# Varying a nanobody against a clostridial ACT domain

The target was an ACT domain-containing protein from Clostridium tunisiense, and the binder was a nanobody. Structures and binding effects alike were predicted from computer models, not measured.

Target sequence: MQVNARLSEGIVSFVRIVNYLRRKEIEIKSINMRSSEGSIIYINMDFSDVHSQKYIINNISKLEDVESIEVV

Starting nanobody: QVQLVESGGGLVQAGGSLRLSCAASGITDLLKYMGWYRQAPGKERELVAGITSDGSSTYYADSVKGRFTISRDNAKNTVYLQMNSLKPEDTAVYYCAANYVPKRVFGYWGQGTQVTVSS

The two are predicted to dock like this:
Amino acid sequence: MQVNARLSEGIVSFVRIVNYLRRKEIEIKSINMRSSEGSIIYINMDFSDVHSQKYIINNISKLEDVESIEVV
Amino acid sequence: QVQLVESGGGLVQAGGSLRLSCAASGITDLLKYMGWYRQAPGKERELVAGITSDGSSTYYADSVKGRFTISRDNAKNTVYLQMNSLKPEDTAVYYCAANYVPKRVFGYWGQGTQVTVSS
């Protein structure tokens, strides 16, 4: 399952989301980050099928600096 | 994933009304915010109305306040934009948009429906 997310706090957001997913024991197959204007970053994550799409979306959406989520 | 399908656009005379519909399919019960954007030729997209999934909060651009009403039907996973007292300046392609977080930056977009208001 691939997820695109837009986050607002640059590298701090990247560190935060990786640490959060690690604490939740969510397996990540790959993660790519691209910086944009200001402190905006775009992250593409590929998750294993161990967790449901709803579980992944619900966890990512709790992070304050997540501005949008798209399941690809 | 989420798919958004707009309907209800068309040609209408100034002063008239249209109701736009946006049907959402996929994982819709986790959507937190939906809205309507419009884009006129040669202009940037602008947010015209938005609504939270529980209906507790609505947003309207100043240019449409009092004329447009956003609403939702949770049973049909559909969001509506009632457009009254239409003006030629309302002519645009109208896009439905959705997000899994309650913010006005959207991850999902429809294909758009044309609204043309003639004088």

Numbering runs sequentially along each chain, not by an antibody scheme.

## The starting interface

The binder's CDR1 lay against a target helix. Ile27 touched Gln53, Lys54 and Ile57, Leu30 touched the latter two, and Asp29 formed a salt bridge with Lys54.

CDR3 followed the target strand from Glu67 to Val71. The binder's Asn99 and Tyr108 hydrogen-bonded to that strand's backbone, and its Lys103 to the backbone of the preceding loop. Its Tyr100 spanned helix and strand at the target's Ile57 and Ile69, while Val105 met the target's Arg6.

Each variant was built on, and compared with, the best design so far, called the incumbent.

## CDR3 along the target's strand

When V101T+G107P went into the binder, predicted affinity rose. Val101 had rested on the target's Ser61 and Glu67. Threonine, similar in shape but bearing a hydroxyl, contacted Val66, Glu67 and Ile69 and hydrogen-bonded to the Glu67 backbone. Pro107 sat against the target's Ser68, Ile69 and Glu70, which glycine had only grazed, and may have stiffened the loop. Although the binder's Lys103 lost its backbone hydrogen bonds, the pair was carried forward, with neither mutation separately credited.

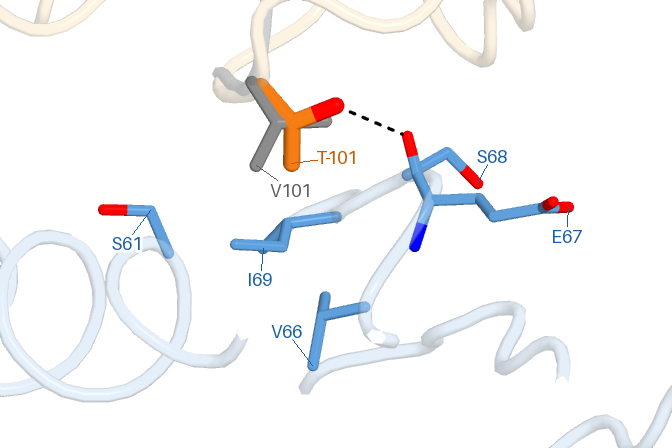
V101T beside the target's Ser61, Val66, Glu67 and Ile69, with the old side chain gray, the new one orange and target residues blue. These views use one predicted model apiece and draw its polar contacts as dashes; the text counts only contacts that most of the models share.

Due to T101E+Y108F, the modelled interaction was severely undermined, and no reliable pose emerged. Glutamate brought extra length and negative charge to a position beside the target's Glu67. Phenylalanine removed the hydroxyl from Tyr108, possibly costing the hydrogen bond to the target's Val71. Either could have been responsible, and both were dropped.

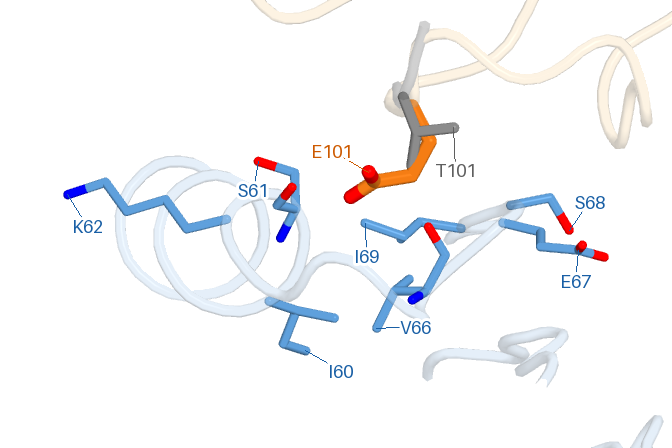
T101E overlaid on the earlier pose, near the target's Ser61, Val66, Glu67 and Ile69.

Carrying K103H+V105L, the nanobody was predicted to bind more weakly than the incumbent. His103 kept lysine's contact with the target's Glu67 and added a hydrogen bond to the Glu64 backbone. Position 105 traded the target's Ser68 for Arg6 and Glu67, and the binder's Lys32 gained a hydrogen bond to Ser61. These contacts did not explain the decline, though losing a positive charge near two glutamates might have mattered. The incumbent stayed.

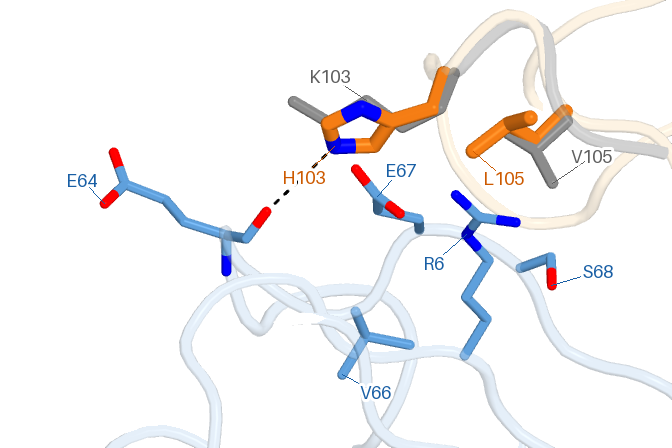
K103H+V105L with the target's Arg6, Glu64, Val66, Glu67 and Ser68.

## The helix contacts and the CDR3 tyrosines

The predicted interface for I27V+D29N+Y108H was far worse than the incumbent's, with no dependable placement. Valine shortened a side chain lying on the target helix, asparagine removed the charge paired with the target's Lys54, and histidine put a smaller ring by its Glu70 and Val71. The rejected variant could not separate these effects.

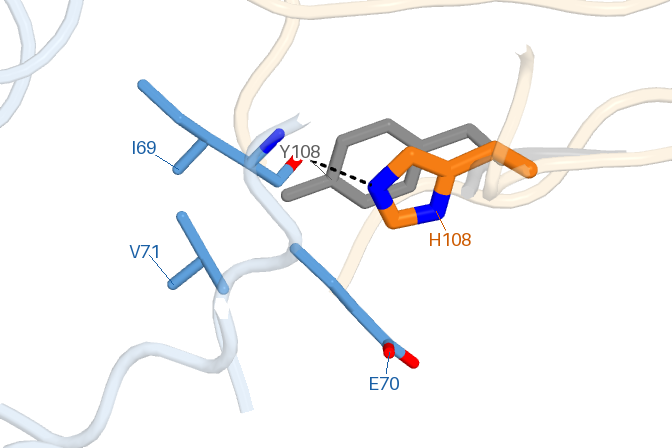
Y108H beside the target's Ile69, Glu70 and Val71.

With Y108K alone in the binder, predicted affinity fell sharply. Tyrosine had lain against the target's Glu70 and hydrogen-bonded to the Val71 backbone. Lysine lost the bond and only brushed Glu70, despite their opposite charges. The site apparently favored a broad ring with a hydroxyl over a flexible cation, and Tyr108 was retained.

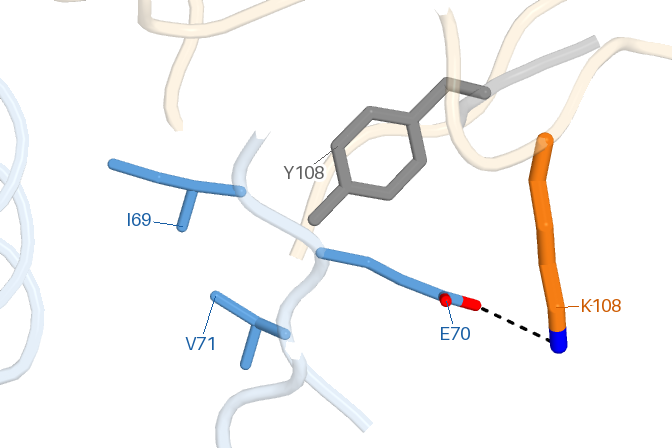
Y108K beside the target's Ile69, Glu70 and Val71.

Y100T, also on its own, badly undermined the computed interaction and left no trustworthy pose. Tyr100 had covered the target's Ile57 and Ile69. A short, polar threonine probably could not span that hydrophobic surface, so the tyrosine stayed.

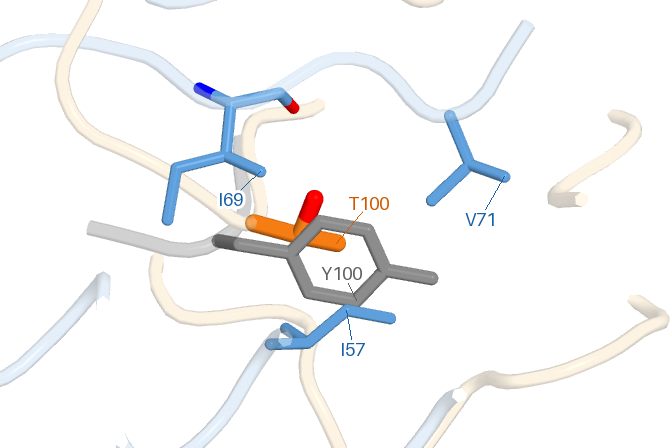
Y100T overlaid on the earlier pose, with the target's Ile57, Ile69 and Val71.

Carrying L30W+T101I+P107Y, the nanobody was expected to be a much weaker binder, and the model could not place it with confidence. All three mutations added bulk, at position 30 against the target helix and at 101 and 107 against the strand. Isoleucine also lacked threonine's hydroxyl. Crowding was a plausible cause, and none was kept.

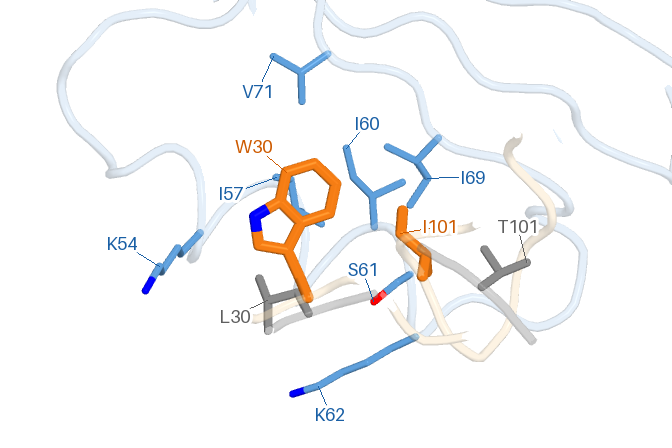
T101I and L30W overlaid on the earlier pose, near the target's Lys54, Ile57, Ser61 and Ile69.

For I27T+L30V+Y108D, the modelled interface was far poorer than the incumbent's, again without a credible pose. The smaller CDR1 residues offered less nonpolar surface to the target's Lys54 and Ile57, while aspartate replaced a ring with negative charge near its Glu70. Since replacing Tyr108 alone had already been costly, the CDR1 mutations could not be judged from this discarded variant.

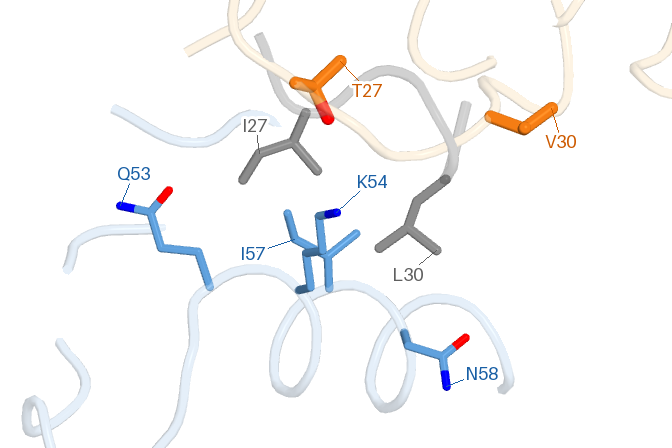
I27T+L30V overlaid on the earlier pose, with the target's Gln53, Lys54, Ile57 and Asn58.

When Y100L+V105Q was introduced, predicted affinity dropped steeply. Leu100 still reached the target's Ile57 and Ile69, and Gln105 left Ser68 to touch Glu67 and hydrogen-bond to Arg6. However, the binder's Ile27 lost contact with Lys54 and Ile57, and its Thr101 with Val66. Tyrosine's bulk may have helped seat both loops, although the glutamine could have contributed to the loss. The incumbent stood.

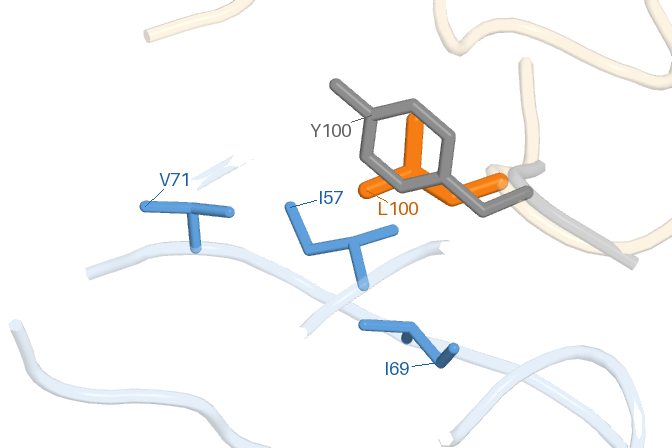
Y100L with the target's Ile57, Ile69 and Val71.

Due to I27N, the predicted interaction was weakened. Isoleucine had lain across the target's Gln53, Lys54 and Ile57, whereas asparagine made only a hydrogen bond to Gln53. That bond, which must compete with water, seemingly did not repay the lost nonpolar contact. Ile27 remained.

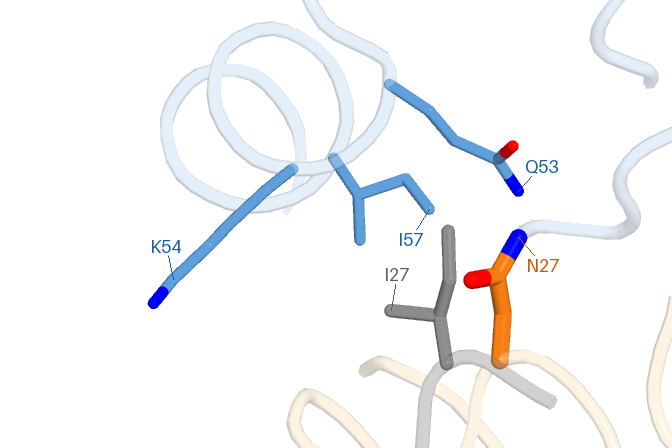
I27N beside the target's Gln53, Lys54 and Ile57.

## The three CDRs, in and around the contact

Carrying D54S in CDR2, the nanobody was predicted to bind about as well as the incumbent. Neither the binder's Asp54 nor the serine touched the target consistently, which fitted the indifference to losing this charge. The mutation was not adopted.

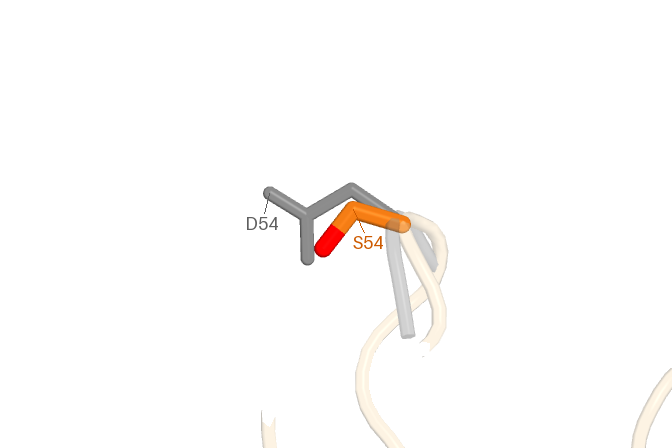
D54S, with no target residue close enough to be drawn.

The computed interface for L30W+N99Q+Y100I was far worse than the incumbent's, and no convincing pose was found. Tryptophan enlarged a helix contact, and isoleucine removed the ring over the target's Ile57 and Ile69. Glutamine lengthened Asn99, which had touched the target's Ser68 and hydrogen-bonded to the Glu67 backbone. Losing Tyr100 might have sufficed, and all three were rejected.

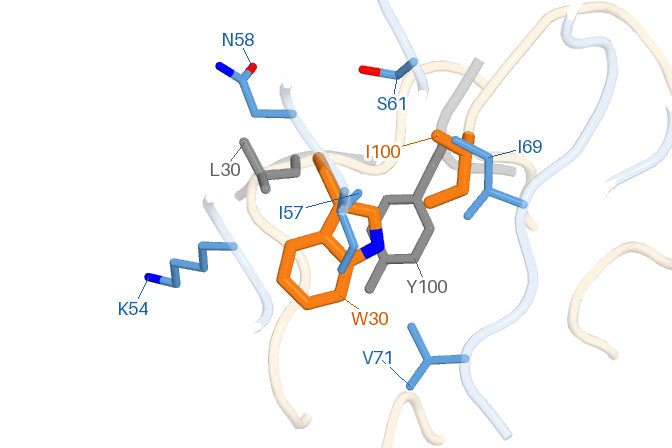
Y100I and L30W overlaid on the earlier pose, near the target's Lys54, Ile57, Ile69 and Val71.

Putting L30V+K103R into the binder greatly lowered predicted affinity and left its placement uncertain. Both mutations were conservative, yet valine had less reach toward the target's Lys54 and Ile57, and arginine brought a wider charged group to its Glu67. Preserving chemical class was evidently not enough here, and neither was kept.

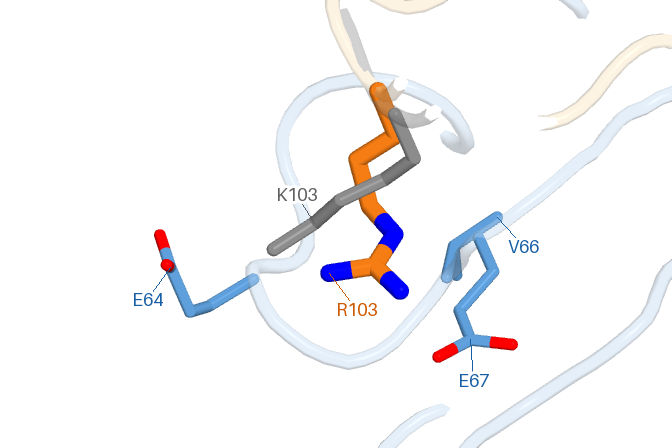
K103R overlaid on the earlier pose, with the target's Glu64, Val66 and Glu67.

With L30F+P107E, the modelled interaction was heavily undermined, and no pose could be trusted. Phenylalanine put a rigid ring where leucine had fitted against the helix. Glutamate removed proline's backbone constraint and placed an acid near the target's Glu70. Poor fit or repulsion could have explained the result, and the incumbent stayed.

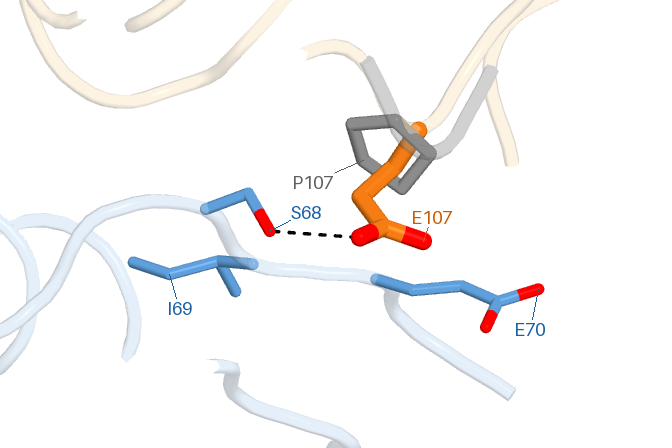
P107E beside the target's Ser68, Ile69 and Glu70.

Carrying Y33L in CDR1, the nanobody was predicted to be a stronger binder. Neither side chain made persistent contact with the target, and the binder's Val105 lost its contact with Ser68, so the contacts did not account for the gain. An indirect effect on loop shape was possible. This variant became the incumbent.

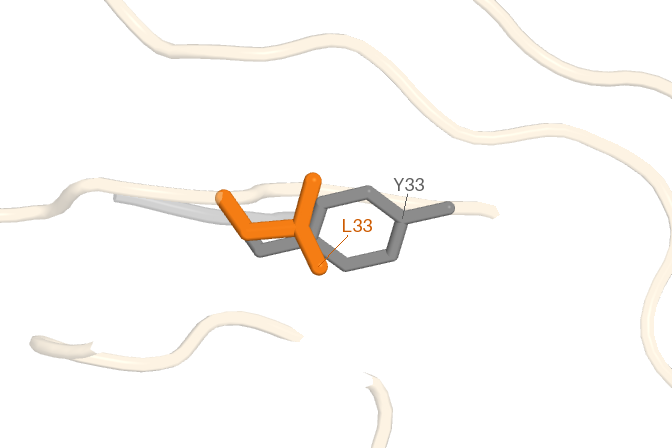
Y33L, with no target residue near enough to be shown.

The predicted interface for V105Y was about equal to the new incumbent's. Valine now lay against the target's Arg6 and Glu67, and tyrosine did likewise. The binder's Lys32 gained a hydrogen bond to Ser61 and its Thr101 a contact with Ser68, without evident benefit. There seemed to be room for a ring but no reward, so Val105 stayed.

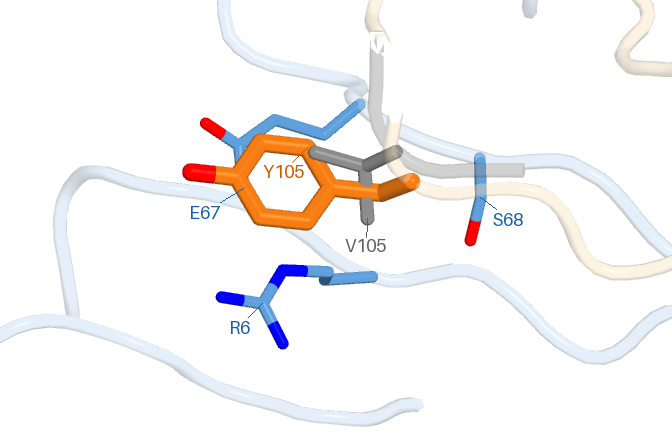
V105Y with the target's Arg6, Glu67 and Ser68.

When T28V+T52N+P102S went into the binder, predicted affinity rose. These positions, one in each CDR, had no lasting target contact before or after. Val28 and Ser102 flanked contacting residues and might have adjusted their presentation, but the contacts offered no explanation and no mutation was isolated. All three were carried forward.

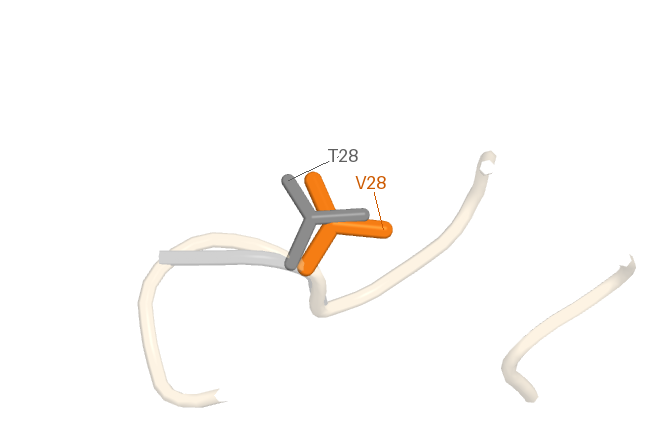
T28V, with no target residue within drawing range.

## What the target wants at its helix and strand

The best design carried T28V+Y33L+T52N+V101T+P102S+G107P. It was predicted to bind far better than the starting nanobody, with moderate confidence in the modelled interface.

Final nanobody: QVQLVESGGGLVQAGGSLRLSCAASGIVDLLKLMGWYRQAPGKERELVAGINSDGSSTYYADSVKGRFTISRDNAKNTVYLQMNSLKPEDTAVYYCAANYTSKRVFPYWGQGTQVTVSS

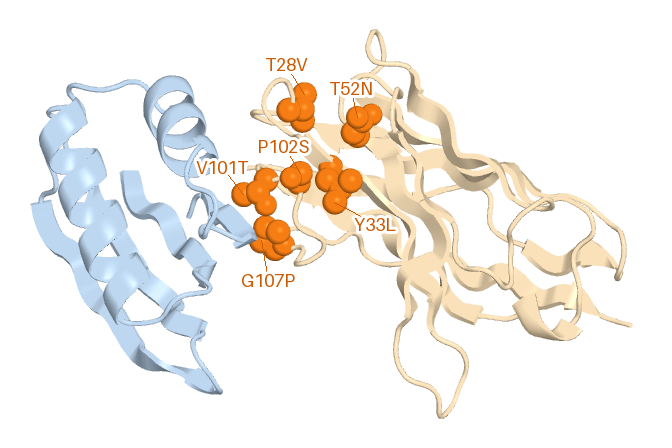
The final complex, with the target pale blue, the binder pale orange and side chains that differ from the start as orange spheres.

On the helix, the predictions favored nonpolar side chains at binder positions 27 and 30, against the target's Lys54 and Ile57, with Asp29 pairing with Lys54. Every variant replacing Leu30, whether with a larger or smaller residue, fared much worse, though always alongside other mutations.

Along the strand, they favored tyrosine at 100 to cover the target's Ile57 and Ile69, and at 108 to meet its Glu70 and the Val71 backbone. Single mutations supported both. The best design also used small polar residues, Asn99 and Thr101, to bond to the Glu67 backbone, a compact Pro107 against the strand, and Lys103 in a salt bridge with the target's Glu64. Position 105 accepted valine or tyrosine.

The predictions argued against replacing the tyrosines at 100 and 108 or trading the nonpolar contact at 27 for a hydrogen bond. Less directly, they discouraged acids or added bulk at 101 and 107. With those contacts preserved, they favored exploring loop positions that did not touch the target.